The target is 6,7-dimethyl-8-ribityllumazine synthase: MRIALVVARFYEDLAERLEAGARAVLAESGITDLETFDVPGAYELPMAAKLAAESGRYAAVVCLGAVIRGETSHYDYVCGEAARGIQTVQLETGVPCSFGVLTVDTLHQALARSGGDKRDSGRHAAEAVLALLAVKQRLATAG

The starting design is a 77-residue helical minibinder: GLKEFIDYIDREIVRLQKYYRSPEAKRIFNEFYGEMDDIDEKYADEDLSEEDEEDMEREMDRAFRRFRRKLERLRRR

Structure prediction before any mutation:
Amino acid sequence: MRIALVVARFYEDLAERLEAGARAVLAESGITDLETFDVPGAYELPMAAKLAAESGRYAAVVCLGAVIRGETSHYDYVCGEAARGIQTVQLETGVPCSFGVLTVDTLHQALARSGGDKRDSGRHAAEAVLALLAVKQRLATAG
Amino acid sequence: GLKEFIDYIDREIVRLQKYYRSPEAKRIFNEFYGEMDDIDEKYADEDLSEEDEEDMEREMDRAFRRFRRKLERLRRR
């Protein structure tokens, strides 16, 4: 089974931390056939997820990125459109698309919730698609 | 106040990451991030009193000072 990782790299260190967490979870589940697609920011995640989901090449899409509330009003736009868009893609295509996007007020919050042992949104995003794939499998086999 | 102190801490994290890049330093950073996250959760109420904000800042300052001391000990190596 092949899974797409769509990674917004505006915050390069945070993206690497999230990606490592997602890859670790997938590897623990025996999934190593991964393809990564980079985008500039979280706003681009929904379209990249849509392209990956509609390609028919992936069982699921893990979306990763970070949006940190700064001095601009841009934050609410990016977070809202990213969440809404990714949810729309998975419901319309039937391909699980998880939301591993940090939406936080500060840098230290983002760092605490990526790459760590206790809270890692990258790990959680991979776990979310695995859980949905398990539901799909049960429904397909239970008849 | 508290907001300005948090901004200072975040700027210091970025600055210190440039100088401390070893696996040992990364563990010290991750420990600090966890301590800061715990403090954030402890004071997660939407209407903090002025006293609560001062307490939160003191807790953050203590965590930050421990973090810097651990990094300084690593540098002496």
């Amino acid at each position: 089974m092949r899974i797409a990782l769509v990674v917004a790299r505006f915050y390069e260190d945070l993206a690497e931390r999230l990606e490592a967490g997602a890859r670790a979870v997938l590897a623990e589940s025996g999934i190593t056939d991964l393809e990564t697609f980079d985008v500039p920011g979280a706003y681009e995640l929904p379209m990249a997820a849509k392209l990956a989901a509609e390609s028919g090449r992936y069982a699921a899409v893990v979306c990763l990125g970070a949006v940190i509330r700064g001095e601009t009003s841009h934050y609410d736009y990016v977070c809202g459109e990213a969440a809404r868009g990714i949810q729309t893609v998975q419901l319309e295509t039937g391909v699980p698309c998880s939301f591993g996007v940090l939406t936080v007020d500060t840098l230290h919050q983002a760092l605490a919730r990526s790459g760590g042992d206790k809270r890692d949104s990258g790990r959680h995003a991979a776990e979310a698609v695995l859980a949905l794939l398990a539901v799909k499998q049960r429904l397909a086999t239970a008849g | 106040g508290l907001k300005e102190f948090i901004d200072y801490i975040d700027r210091e994290i970025v600055r210190l990451q440039k100088y401390y890049r070893s696996p040992e330093a990364k563990r010290i950073f991750n420990e600090f991030y966890g301590e800061m996250d715990d403090i954030d959760e402890k004071y997660a109420d939407e209407d903090l009193s002025e006293e609560d904000e001062e307490d939160m800042e003191r807790e953050m300052d203590r965590a930050f000072r421990r973090f810097r001391r651990k990094l300084e000990r690593l540098r002496r190596r």

The site centres on a target helix bearing Leu107, His108, Gln109, Leu111, Ala112 and Arg113, flanked by the loop residues Thr106, Gly115 and Arg119, with Arg17 on another helix nearby. All structures and binding outcomes here are computed, and none is measured.

On the binder's first helix, Ile6 rests against target Thr106, while Asp10 lies against Leu107 and hydrogen-bonds to the Leu107 and His108 backbone and the His108 side chain. From the second helix, binder Asn30 hydrogen-bonds to Arg17, Tyr33 covers Leu111 and Ala112, and Met36 and Asp40 meet His108. Binder Asp37 forms salt bridges with Arg113 and Arg119, and Glu41 with Arg119. Each round edits the best design so far, called the parent sequence.

Round 1 makes I6T and D10M. Think of the pair as a large downgrade to predicted binding. The variant has no reliable placement on the target. Threonine offers target Thr106 less nonpolar surface, and methionine cannot reproduce the hydrogen bonds of binder Asp10, so either edit could be responsible. The parent sequence stays.

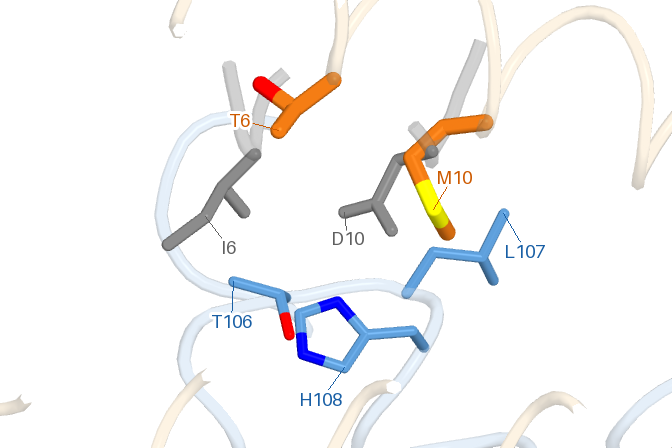
D10M and I6T are shown with old side chains in gray, new ones in orange, and target Thr106, Leu107 and His108 in blue. These views use one predicted model apiece and draw its polar contacts as dashes; the discussion ignores those that don't recur across predictions.

Round 2 combines D10S, N30G, D40A and E41V. Predicted affinity for this variant goes down sharply, and it is dropped. No dependable bound structure emerges. The replaced side chains all made polar contacts, to target Leu107, His108, Arg17 or Arg119, and their separate costs cannot be untangled.

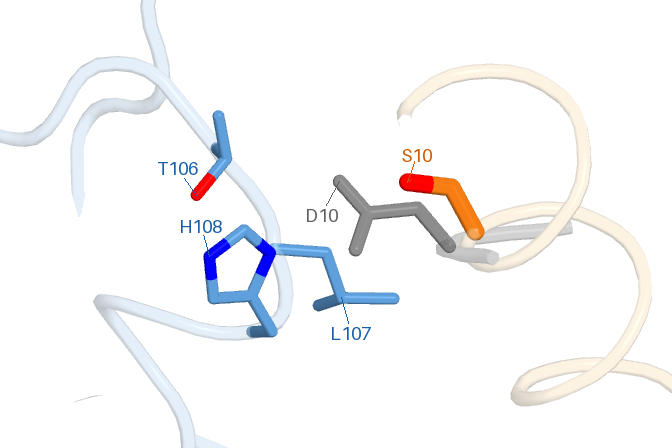
D10S is laid onto the parent's pose beside target Thr106, Leu107 and His108.

Round 3 tries Q17M and M36L. Swapped into the parent sequence, they do not appreciably alter modelled binding, and are not kept. Binder Leu36 lies against target His108 just as methionine did. Binder Gln17 only grazed target Asp13 and Leu111, and Met17 finds no lasting partner. The hydrogen bond from binder Asn30 to target Arg17 also disappears.

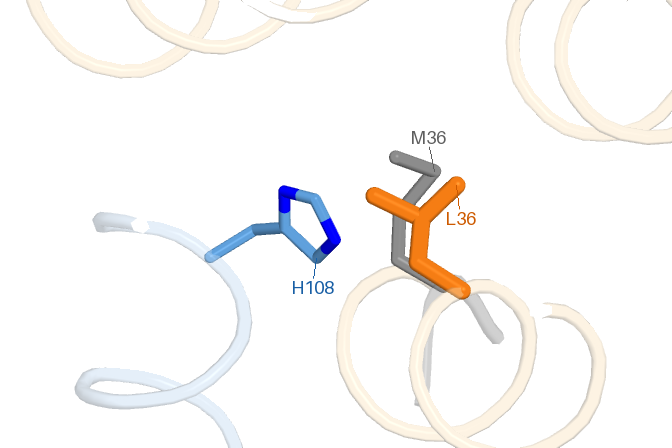
M36L is shown with target His108.

Round 4 makes Q17M, Y33F, G34A and M36L. In their presence, predicted binding appears enhanced, and all four enter the parent sequence. Binder Met17 now settles against target Leu111, Phe33 covers Leu111 and Ala112, Ala34 brushes Ala112 and Arg119, and Leu36 stays on His108. Comparison with round 3 points to Y33F, G34A or both, at least in this combination. Losing a hydroxyl plausibly suits the nonpolar patch, and alanine generally steadies a helix better than glycine.

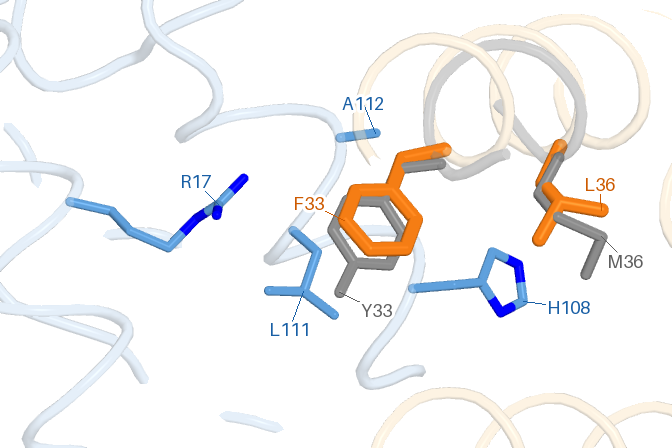
Y33F and M36L are shown with target Arg17, His108, Leu111 and Ala112.

Round 5 makes E57Q. Think of it as a neutral edit for predicted binding. This position on the binder's third helix has no persistent contact with the target, whether charged or not. The parent sequence keeps glutamate.

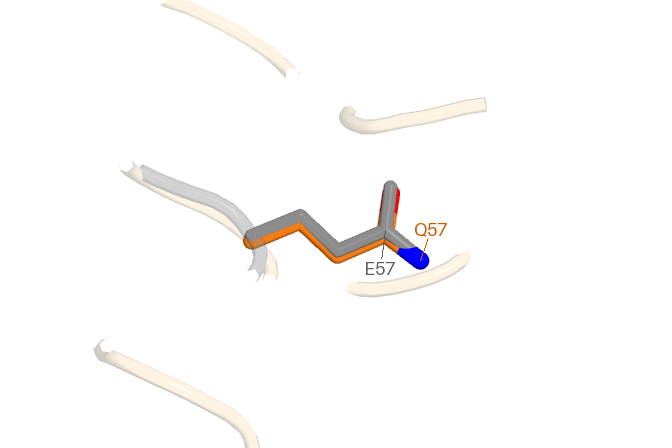
E57Q is shown with no target residue close enough to draw.

Round 6 makes R77Q. Predicted affinity stays about the same, and the edit is left behind. Neither side chain engages the target from the binder's C-terminal end, which probably explains why the charge matters so little.

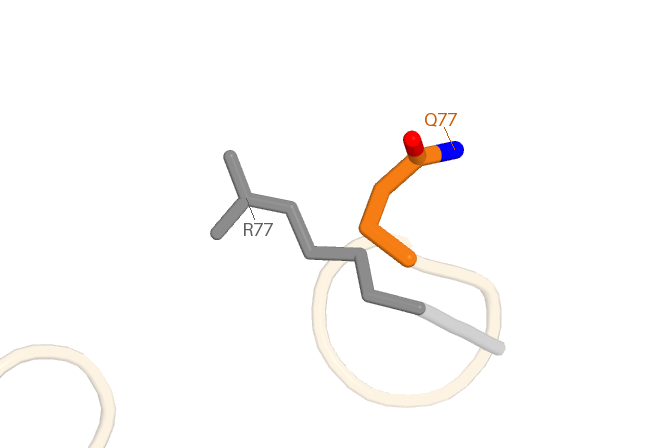
R77Q is shown with no target residue in range.

Round 7 pairs A34E with D40G. Swapped into the parent sequence, they impair computed binding and are discarded. Binder Glu34 gains packing and a backbone hydrogen bond with target Arg119, but brings its negative charge near target Asp117. Binder Gly40 gives up the hydrogen bonds that aspartate made to target His108 and Gln109. Repulsion, lost bonds or a more flexible helix could each outweigh the gain.

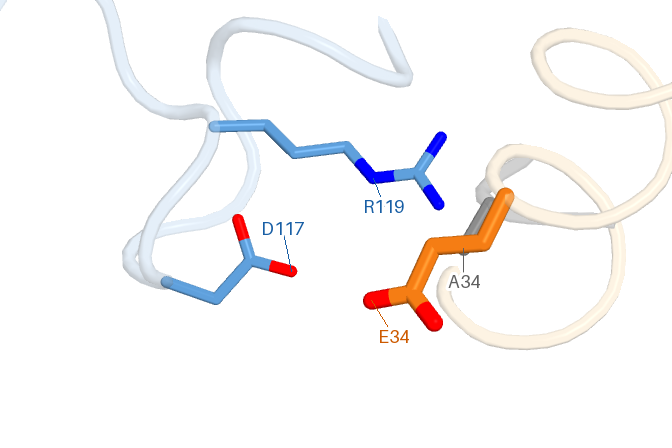
A34E is shown with target Asp117 and Arg119.

Round 8 introduces R21P, F33Y, A34D and D52E. With these present, predicted binding appears greatly diminished, so the parent sequence stands. Binder Tyr33 still covers target Leu111 and Ala112, while binder Asp34 forms a salt bridge with Arg119 but sits near the like-charged Asp117. Binder positions 21 and 52 stay out of contact, although proline could reshape the loop at 21. Notice that a variant can gain a salt bridge and still fare badly.

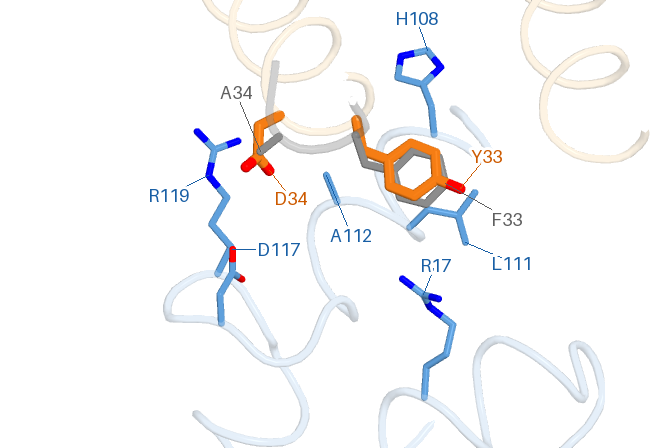
F33Y and A34D are shown with target Leu111, Ala112, Asp117 and Arg119.

Round 9 makes I9V and E51R. Think of these as neutral for predicted binding. One trims a side chain on the binder's first helix and the other reverses a charge on its third, but neither position holds a target contact before or after. Neither edit is kept.

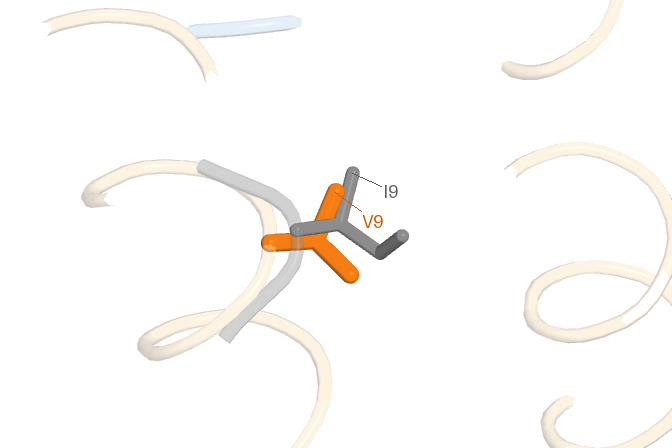
I9V is shown with no target residue near enough to include.

Round 10 makes N30Q. Predicted affinity goes up, and the edit joins the parent sequence. Binder Asn30 hydrogen-bonded to target Arg17 and the Gly115 backbone. Gln30 instead bonds to the Ala112 backbone and to Asp117, while resting against Gly115. Because this edit comes alone, it earns the credit. The likely reason is reach: an extra methylene carries the same amide to a better position where the target helix gives way to a loop.

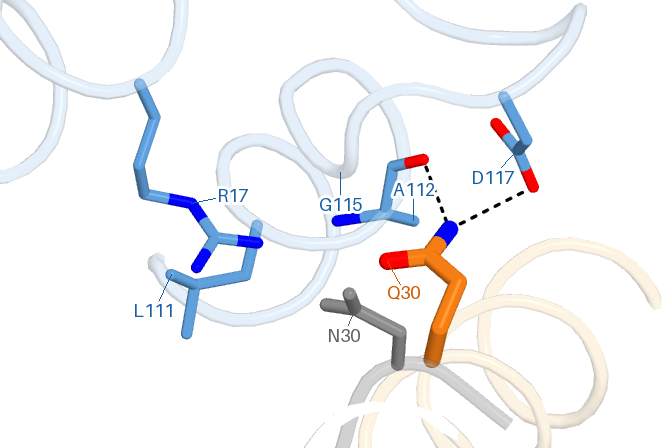
N30Q is shown with target Arg17, Leu111, Ala112, Gly115 and Asp117.

Round 11 combines I6E, Q30H, F33H and A34L. Swapped into the parent sequence, they severely impair modelled binding and are rejected. The contacts explain little of this. Binder Glu6 still skims target Thr106 and His108, His33 stays on Leu111 and Ala112, and Leu34 on Arg119. Binder His30 keeps the bond to Asp117 but loses the one to the Ala112 backbone. That loss, or the more polar ring at binder position 33, may contribute.

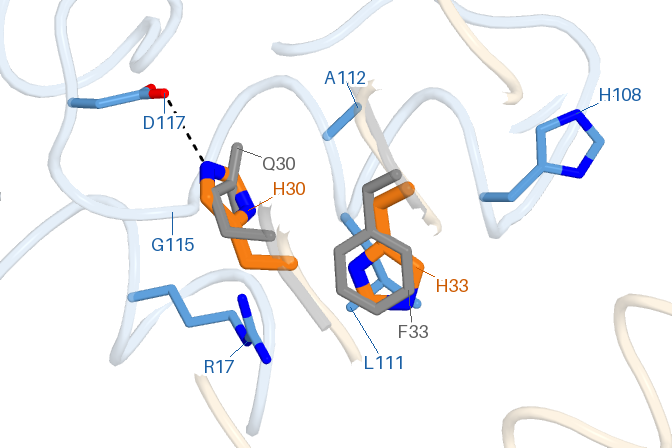
Q30H and F33H are shown with target Leu111, Ala112, Gly115 and Asp117.

Round 12 makes M17W, A34W, D37G and D40T. In their presence, predicted binding appears much weaker, and the parent sequence is retained. The variant cannot be placed with confidence. Glycine removes the binder carboxylate that paired with target Arg113 and Arg119, threonine replaces the one that bonded to His108 and Gln109, and two bulky tryptophans may crowd the interface. No single cause can be picked out.

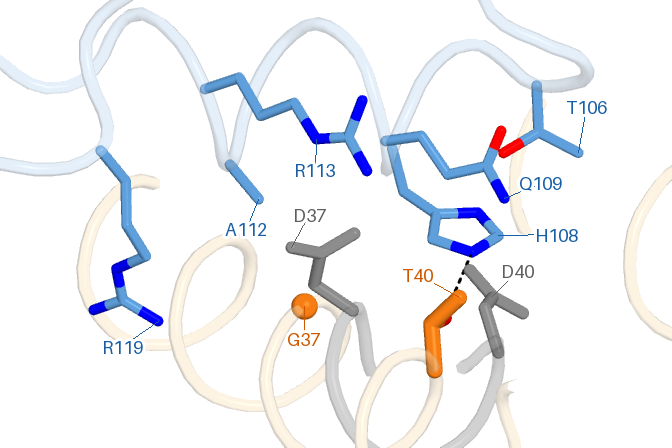
D40T and D37G are shown with target His108, Gln109, Ala112, Arg113 and Arg119.

Round 13 pairs F29L with F67A. Think of them as an upgrade to predicted binding, and both are carried forward. Neither position has a steady target contact before or after, so the effect seems indirect. Binder Ile13 now leans on target His108, and binder Gln30 trades its bonds to Ala112 and Asp117 for bonds to Arg17 and the Leu111 backbone. Shrinking two aromatic side chains may let the binder's helices settle differently, though neither edit is tested alone.

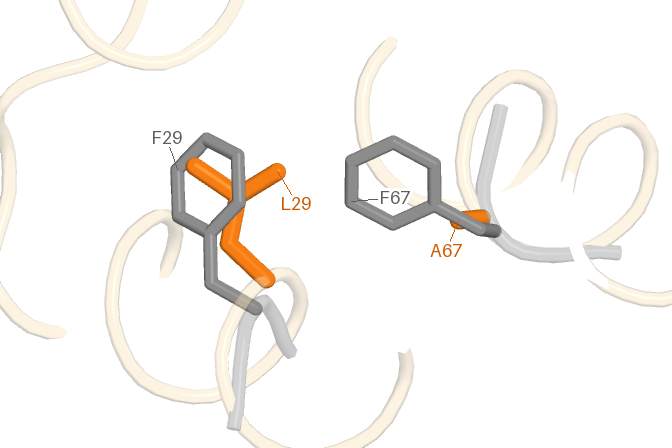
F29L and F67A are shown with no target residue close enough to draw.

Round 14 makes M17R and L36A. Predicted affinity falls steeply, and the pair is dropped. No trustworthy binding arrangement remains. Binder Met17 lay against target Leu111, and binder Leu36 against His108. Putting a charge at the first contact and cutting back the second would plausibly weaken both.

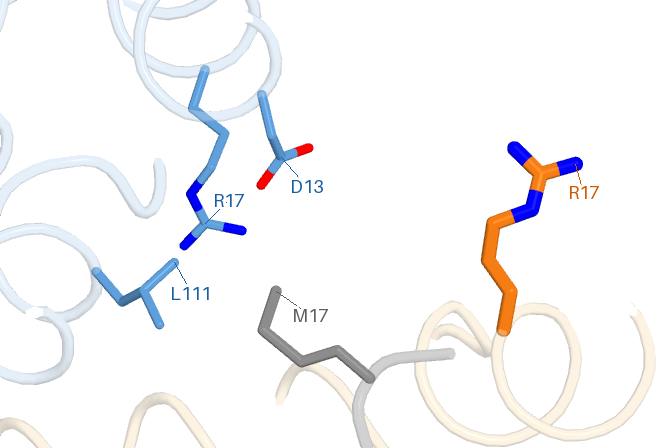
M17R is laid onto the parent's pose beside target Asp13, Arg17 and Leu111.

Round 15 tries Q30R and F33Y. Placed in the parent sequence, they strongly impair computed binding and are not adopted. Binder Arg30 still touches target Gly115 but loses glutamine's hydrogen bonds to Arg17 and the Leu111 backbone, and its charge may be unwelcome near Arg17. Binder Tyr33 keeps the ring's contacts with Leu111 and Ala112. The lost bonds are the visible change, but the added hydroxyl could also carry a cost.

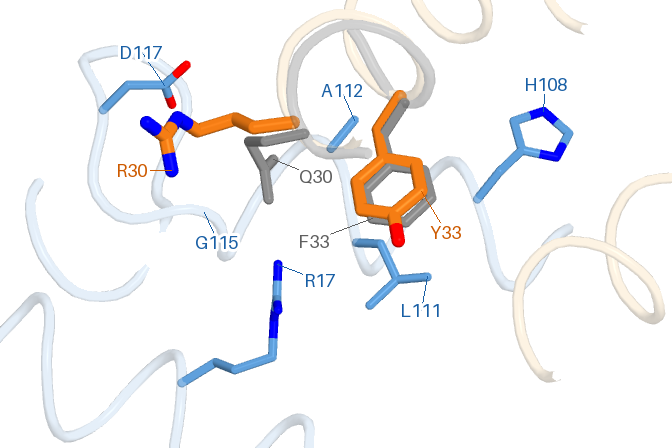
F33Y and Q30R are shown with target Arg17, Leu111, Ala112 and Gly115.

Round 16 makes D10L. In its presence, predicted binding appears greatly diminished, so aspartate stays. The hydrogen bonds to target Leu107 and His108 vanish, and the binder shifts to a different pose, with Leu10 against target Leu14, Leu107 and Leu111. Backbone NH groups at the start of a helix lack partners within that helix and welcome a carboxylate. Binder Asp10 probably caps the target helix in this way, fixing an orientation that nonpolar contacts do not preserve.

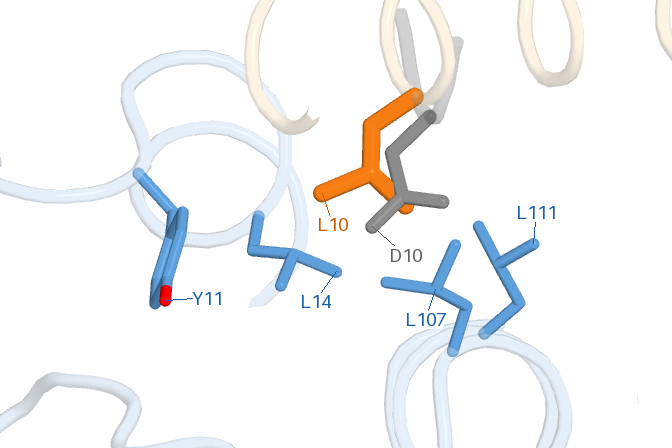
D10L is shown with the old binder laid onto the new pose, beside target Tyr11, Leu14, Leu107 and Leu111.

Round 17 makes A34E alone. Think of it as neutral for predicted binding, with the parent sequence keeping alanine. Binder Glu34 again packs against target Arg119 and makes a backbone hydrogen bond with it. Binder Gln30 exchanges its Gly115 contact for Gly116 and a bond to the Ser114 backbone, and binder Asp40 adds packing against His108, all without net benefit. This casts suspicion on D40G in round 7, although that parent sequence differed and Glu34 then lay close to target Asp117.

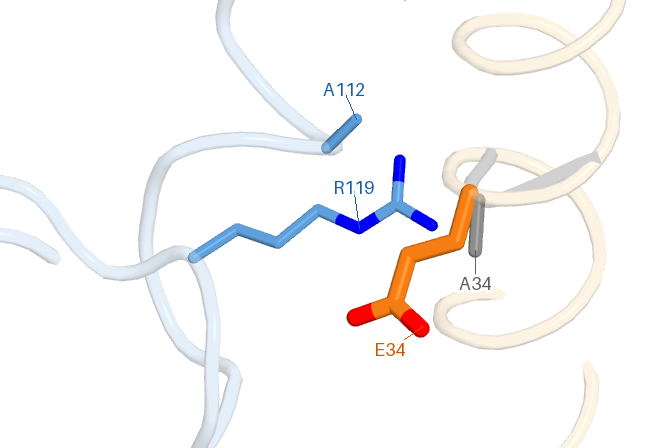
A34E is shown with target Ala112 and Arg119.

Round 18 makes F33R. Predicted affinity drops a long way, and the edit is discarded. Binder Phe33 covered target Leu111 and Ala112, whereas the arginine variant finds no convincing placement. This single edit suggests that a flexible, charged side chain is a poor substitute for a nonpolar ring on that patch.

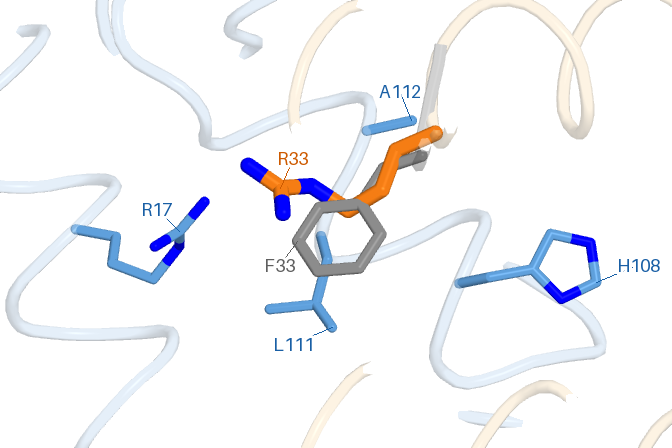
F33R is shown with target Arg17, His108, Leu111 and Ala112.

Round 19 combines D10S, D37N, D40K and M60I. Swapped into the parent sequence, they badly impair modelled binding and are not kept. The bound arrangement becomes uncertain. Binder Met60 only grazed target His108, whereas the aspartates bonded to Leu107, His108, Gln109, Arg113 and Arg119. Losing these acids is the likelier explanation, though their shares are unknown.

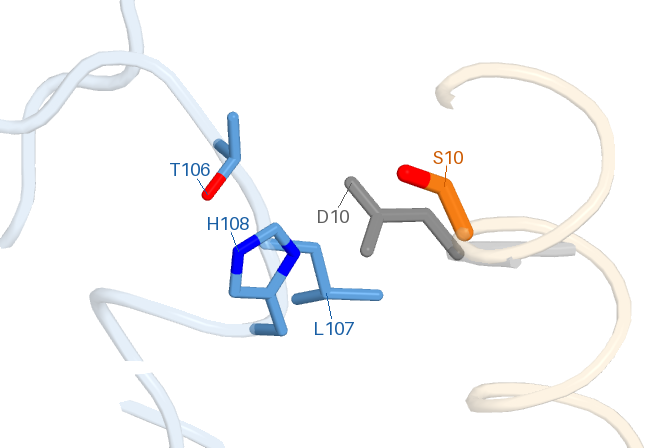
D10S is overlaid on the parent's pose with target Thr106, Leu107 and His108.

The best design overall is the one from round 13, carrying Q17M, F29L, N30Q, Y33F, G34A, M36L and F67A. It is predicted to bind far better than the starting design, and its interface is modelled with confidence.

Its sequence is: GLKEFIDYIDREIVRLMKYYRSPEAKRILQEFFAELDDIDEKYADEDLSEEDEEDMEREMDRAFRRARRKLERLRRR

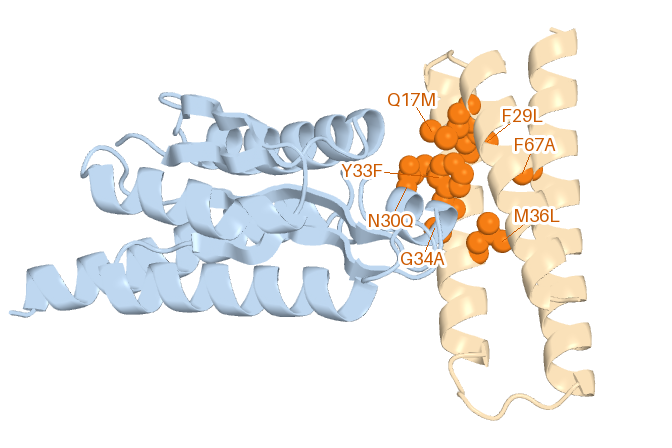
The whole final complex is shown with the target in pale blue, the binder in pale orange, and side chains that differ from the start as orange spheres.

The predictions favor a binder that surrounds a nonpolar centre with well-placed acids. Binder Asp10, bonded to the start of the target helix at Leu107 and His108, has the most direct support among those acids. Binder Asp37 pairs with target Arg113 and Arg119, joined at Arg119 by Asp38 in the final model, and binder Asp40 bonds to His108 and Gln109. Asp37 and Asp40 look worth keeping, though they are only ever replaced alongside other edits.

In the centre, the favored binder residues are phenylalanine at 33 over target Leu111 and Ala112, methionine at 17 against Leu111, and Ile13 and Leu36 against His108, with Ile6 against Thr106 at the edge. Binder position 30 does best with glutamine, a neutral amide long enough to reach the backbone at the end of the target helix. Alanine suffices at binder position 34, and the smaller Leu29 and Ala67 are favored as a pair without steady target contacts of their own.

The predictions argue most directly against trading the binder's acid at 10 for leucine or its ring at 33 for arginine. From combined edits, they also caution against stripping the acids at 37 and 40, placing more polar rings at 33, putting histidine or arginine at 30, and charging position 17 while shortening 36.